# Side-chain swaps in a minibinder against an Acinetobacter DUF2147 protein

The target is a DUF2147 domain-containing protein from Acinetobacter. Its site combines β-strands, neighbouring loops and a helical segment near the N-terminus, and a 91-residue minibinder faces it mainly through helices 3 and 4.

Target sequence: MNFKSLSTAFTFALFSCSAFSYTFDPLIGTWKVIDHRTDAYISDIVIRKNSKTQQYSAVIIQLHGASKNLKICQKCTGSFKNQPVIGMEVLQGLSTNTNNSQFSHGLWTNPDNGYQYKISGQLNHSKTQLQMTGRTTQNHTTSMLWIKLQDVH

Starting binder sequence: MELTPEDERRLDELAERLARRIGRPEAIPRLRRALREILRAGDPDEVAGVELLLDHILALPEDADEIVVEGLVSIVLRLGDEIERERRRAA

However plausible, the structures and binding effects described here are all computed, not measured. Each trial is made from, and compared with, the best design so far, called the baseline.

## Trial 1: E46L+H56R

In binder helix 3, E46 hydrogen-bonds to target S51, while H56 hydrogen-bonds to target T30 and rests against T30 and I61. The E46L+H56R variant shows greatly reduced predicted binding and is set aside. No reliable pose emerges. Lost hydrogen bonding or a poorly accommodated arginine could be responsible, but neither swap is tested alone.

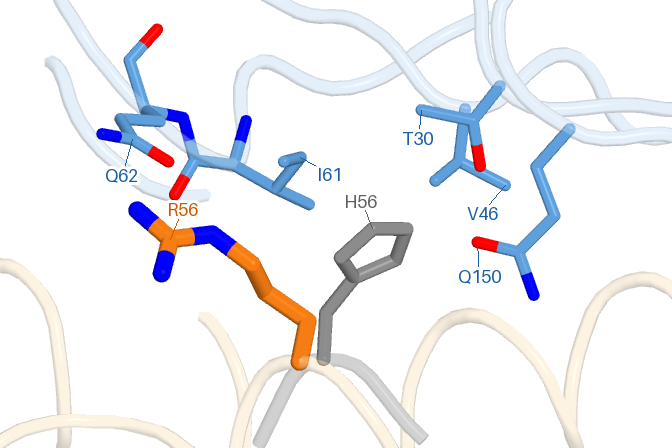
H56R laid onto the earlier design's pose near target T30, V46 and I61, with the old side chain gray, the new one orange and target residues blue. The close-ups each come from a single predicted structure, whose polar contacts are dashed; only those that persist from model to model count as bonds in the text.

## Trial 2: D45E

Binder D45, in helix 3, touches target I28 and hydrogen-bonds to Y22 and the backbone of D25, whose like charge lies close. After D45E, predicted affinity is about the same, and the baseline stands. Glutamate keeps the backbone bond and avoids the close charge pairing, but exchanges target Y22 for F24, so gains and losses may cancel.

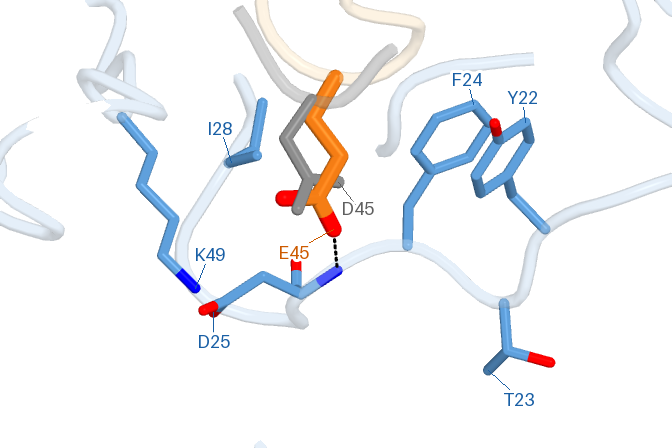
D45E beside target Y22, F24, D25 and I28.

## Trial 3: G49A

Binder G49, in helix 3, only grazes target I28, V46 and R48. The prediction for G49A is enhanced binding, and the variant becomes the baseline.

Alanine packs against target R48 and the pose shifts. Binder D43 and E82 gain hydrogen bonds to target S51 and N50, respectively, while binder H56 trades its bond to target T30 for one to the I61 backbone. The methyl group probably fills a small gap, and alanine may also steady the helix better than flexible glycine.

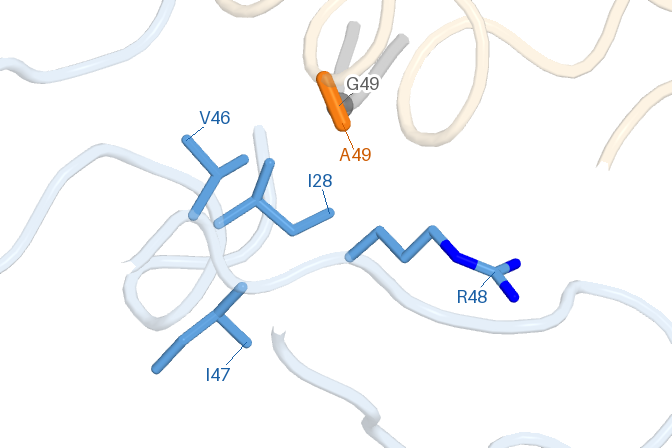
G49A beside target I28, V46, I47 and R48.

## Trial 4: L11I+L79I

Binder L11, in helix 1, has no persistent target contact, and L79, in helix 4, just brushes target R48. If the binder acquires L11I+L79I, the complex is expected to be more stable, so both swaps are carried forward.

I79 now lies against target R48. Binder D45 gains a salt bridge to target K49, binder E51 replaces M1 against target F15, and binder D43 loses its hydrogen bond. Isoleucine's branching may suit the nonpolar stem of the arginine, although the effects of the two swaps cannot be separated.

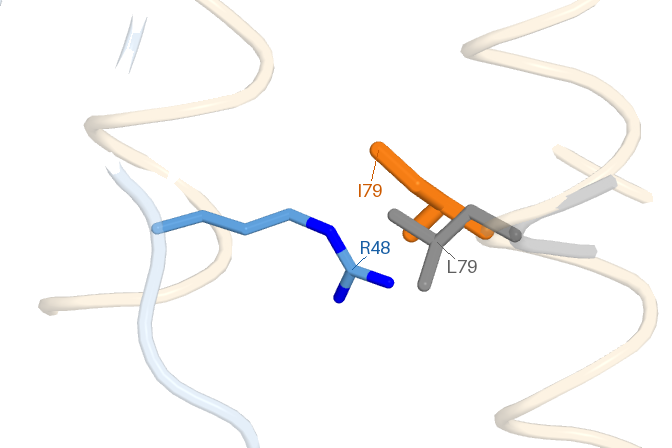
L79I beside target R48.

## Trial 5: L53Q

Binder L53, in helix 3, rests on V46 in a target strand. The L53Q variant shows much weaker predicted binding, and leucine stays. The binder cannot be placed with confidence, so its new contacts are unknown. A likely explanation is that glutamine's amide must shed water against a nonpolar side chain that offers no hydrogen bond in return.

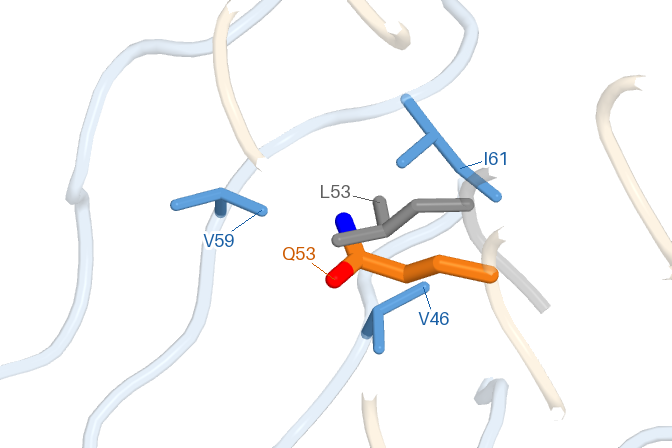
L53Q with target V46, V59 and I61.

## Trial 6: D43E

Binder D43 lies in the loop before helix 3 and touches target S51. After D43E, computed affinity is far lower, and the swap is dropped. Glutamate still reaches S51, but binder D45 loses its salt bridge to target K49, and binder V47 and A48 leave target F15 and F24. Since the charge is unchanged, the extra length may disturb how the start of the helix is seated.

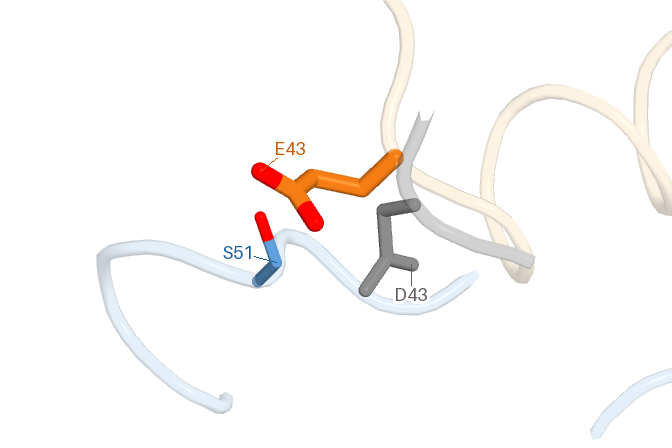
D43E beside target S51.

## Trial 7: I11V

Binder I11, in helix 1, makes no lasting contact with the target. I11V is predicted to do little to binding, so isoleucine remains. Valine does not engage the target either, which probably explains why removing a methyl group matters so little.

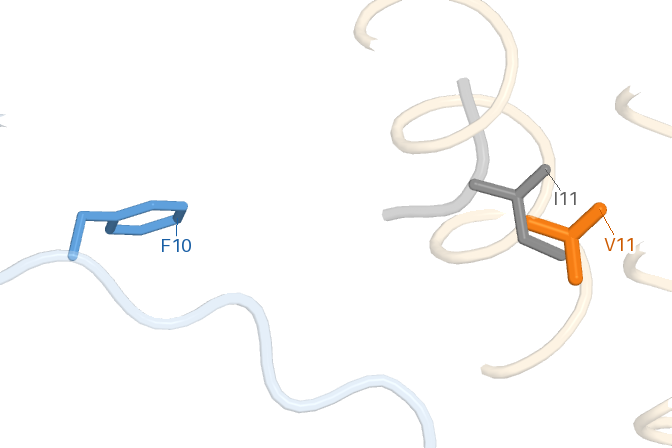
I11V with target F10.

## Trial 8: I75A

Binder I75, in helix 4, packs against target V59 and G87. With I75A, the modelled complex is more stable, and this variant becomes the baseline.

Alanine retains only the G87 contact, but binder L53 now reaches target V59, binder L52 meets target V46, and binder E46 settles against target S51. The salt bridge from binder D45 to target K49 is lost. A smaller side chain on helix 4 may let helix 3 fit more closely against the strands.

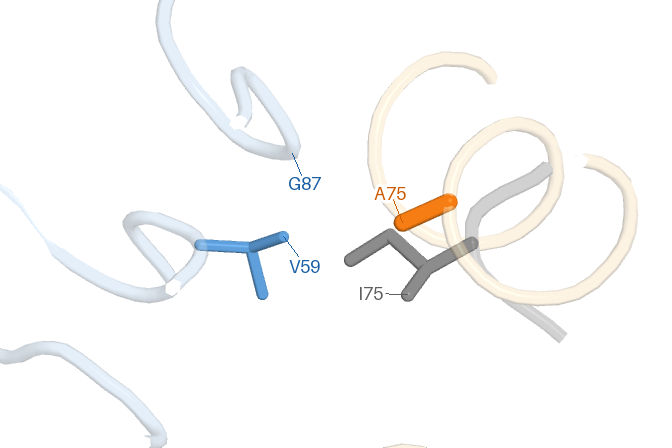
I75A beside target V59 and G87.

## Trial 9: P44R

Binder P44 begins helix 3 and leans on target Y22. The P44R variant shows essentially unchanged predicted binding and is not retained. Arginine touches the same tyrosine, suggesting that its stem can stand in for the proline ring while its charge adds little.

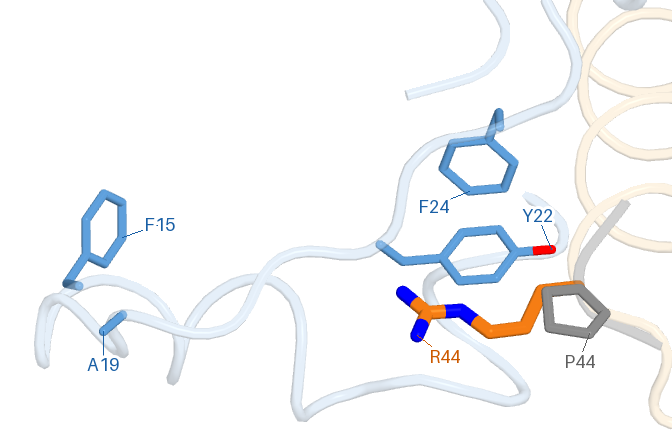
P44R with target F15, A19, Y22 and F24.

## Trial 10: D45E

In the present baseline, binder D45 contacts target Y22 and I28 and remains near the negative charge of D25. After D45E, predicted affinity is again about the same, and aspartate stays. Glutamate touches target F24 and I28, hydrogen-bonds to the D25 backbone and forms a salt bridge with K49. The cost of ordering a longer side chain and leaving Y22 may offset these polar gains.

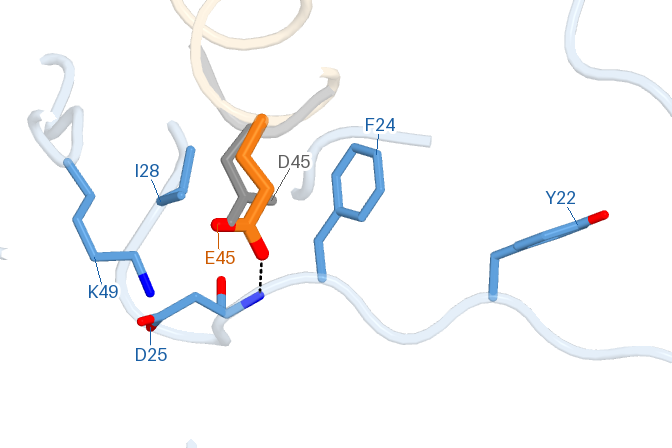
D45E with target Y22, F24, D25, I28 and K49.

## Trial 11: L14V+D55E

Binder L14, in helix 1, has no stable target partner, while D55, in helix 3, only skims target T8 and T11. The prediction for L14V+D55E is little change in binding, and neither swap is kept. V14 remains unengaged and E55 packs against target T8. Binder R10 meets target F10, but binder L52 loses target V152, so the pair appears merely to redistribute contacts.

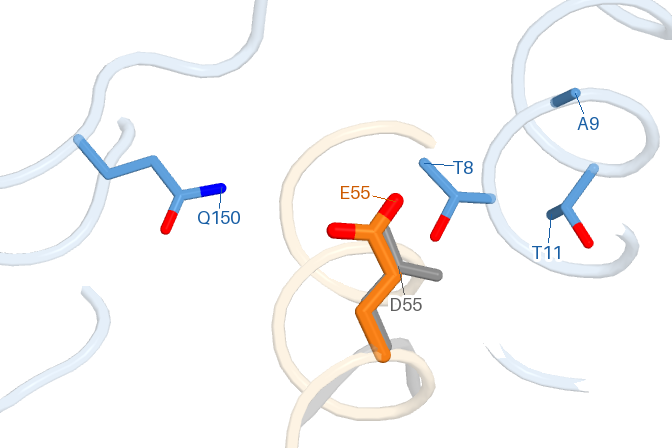
D55E with target T8, A9, T11 and Q150.

## Trial 12: L39A

Binder L39, in helix 2, lies against F15 in the target's helical segment. Assuming the binder acquires L39A, the complex is expected to be about as stable as before, and the baseline holds. Alanine scarcely reaches target L14 and F15. The leucine contact therefore seems dispensable, perhaps because binder V47 also covers F15.

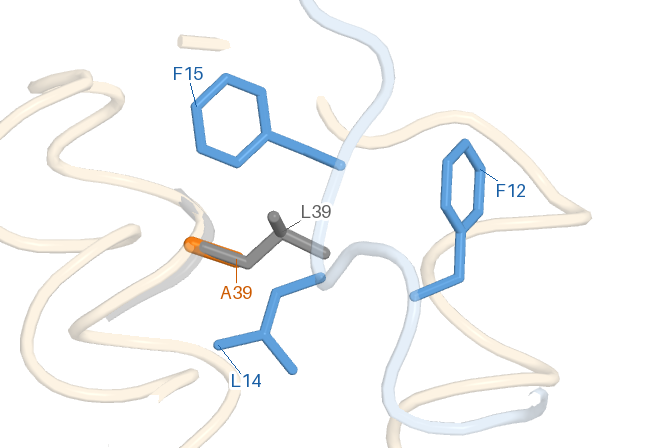
L39A beside target F12, L14 and F15.

## Trial 13: E6M

Binder E6, in helix 1, forms no consistent contact with the target. The E6M variant shows much the same computed binding and is not adopted. Methionine finds no steady partner either, so the added nonpolar surface presumably goes unused.

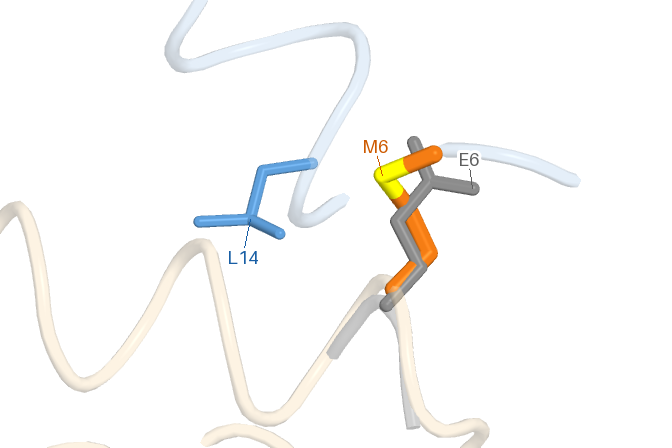
E6M with target L14.

## Trial 14: E82Q

Binder E82, in helix 4, forms a salt bridge with target R48 and a hydrogen bond with N50, but sits near the like charge of target E89. After E82Q, modelled affinity is about the same, and glutamate stays. Glutamine hydrogen-bonds to R48, giving up the salt bridge and the N50 bond. Relief from repulsion by E89 may compensate for those losses.

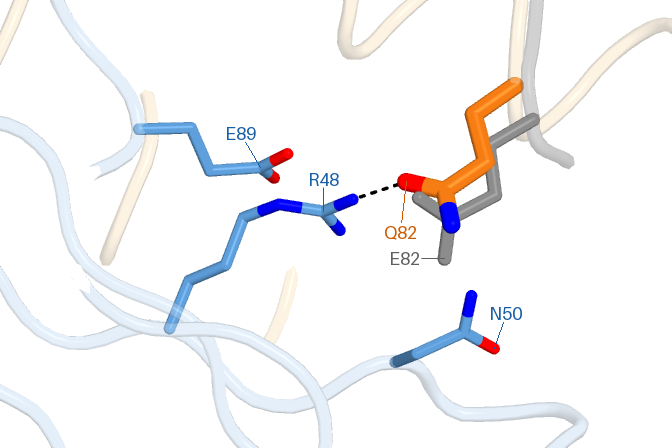
E82Q beside target R48, N50 and E89.

## Trial 15: L53M

Binder L53 now spans target V46 and V59. L53M is predicted to leave binding nearly unchanged, so leucine is kept. Methionine covers both valines, although binder L39 and V47 lose touch with target F15. Set beside the glutamine result, this suggests that nonpolar character matters more here than exact shape.

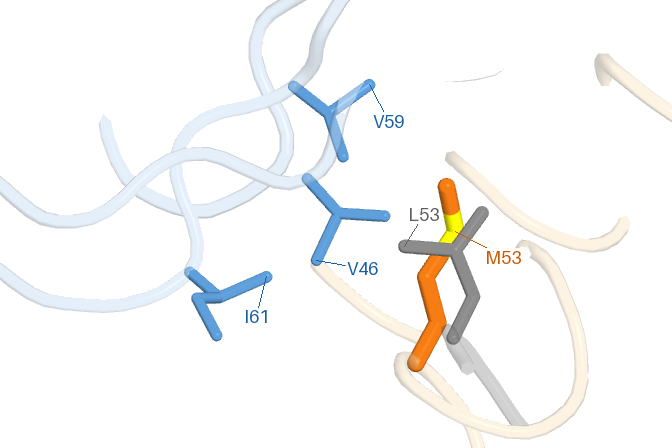
L53M beside target V46, V59 and I61.

## Trial 16: E86F

Binder E86, late in helix 4, hydrogen-bonds to target N50 and touches K52. With E86F, the complex is predicted to be about as stable as before, and the baseline is unchanged. Phenylalanine lies against target K52 and T53, and binder D45 regains its salt bridge to target K49. These contacts may roughly repay the lost hydrogen bond.

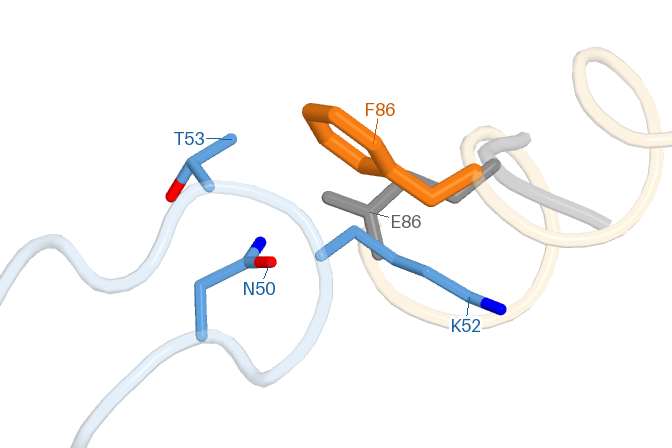
E86F beside target N50, K52 and T53.

## The design carrying L11I+G49A+A75 neighbours I75A+L79I

The best design of the series carries L11I+G49A+I75A+L79I. Its predicted binding is far better than that of the starting design, and its interface is modelled with confidence.

Final binder sequence: MELTPEDERRIDELAERLARRIGRPEAIPRLRRALREILRAGDPDEVAAVELLLDHILALPEDADEIVVEGLVSAVLRIGDEIERERRRAA

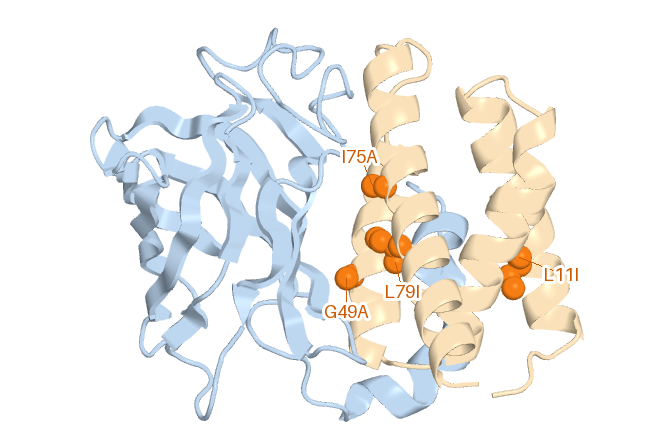
The whole final complex, with the target pale blue, the binder pale orange and the side chains that differ from the start as orange spheres.

## What this target wants from a binder

The predictions favor a nonpolar face on binder helices 3 and 4. Binder L52 and L53 cover the target strands around V46 and V59, binder V68 and L72 meet target I86, and binder V47 and A48 reach target F15 and F24. Binder position 53 appears to need a hydrophobic side chain, with leucine and methionine both serving. Fit seems to matter more than bulk, since alanine is preferred to glycine at 49 and to isoleucine at 75. Isoleucine at 79, against target R48, is supported only in combination with L11I.

Polar contacts border this face. Binder E46 and E82 pair with target R48, binder H56 bonds to the backbone of target I61, and binder D65 pairs with target K71. The predictions favor keeping the short aspartate at binder position 43, and avoiding both glutamine at 53 and the combination E46L+H56R. The swaps tried at binder positions 6, 14, 39, 44, 45, 55, 82 and 86 make little predicted difference, even where they add a salt bridge or new packing.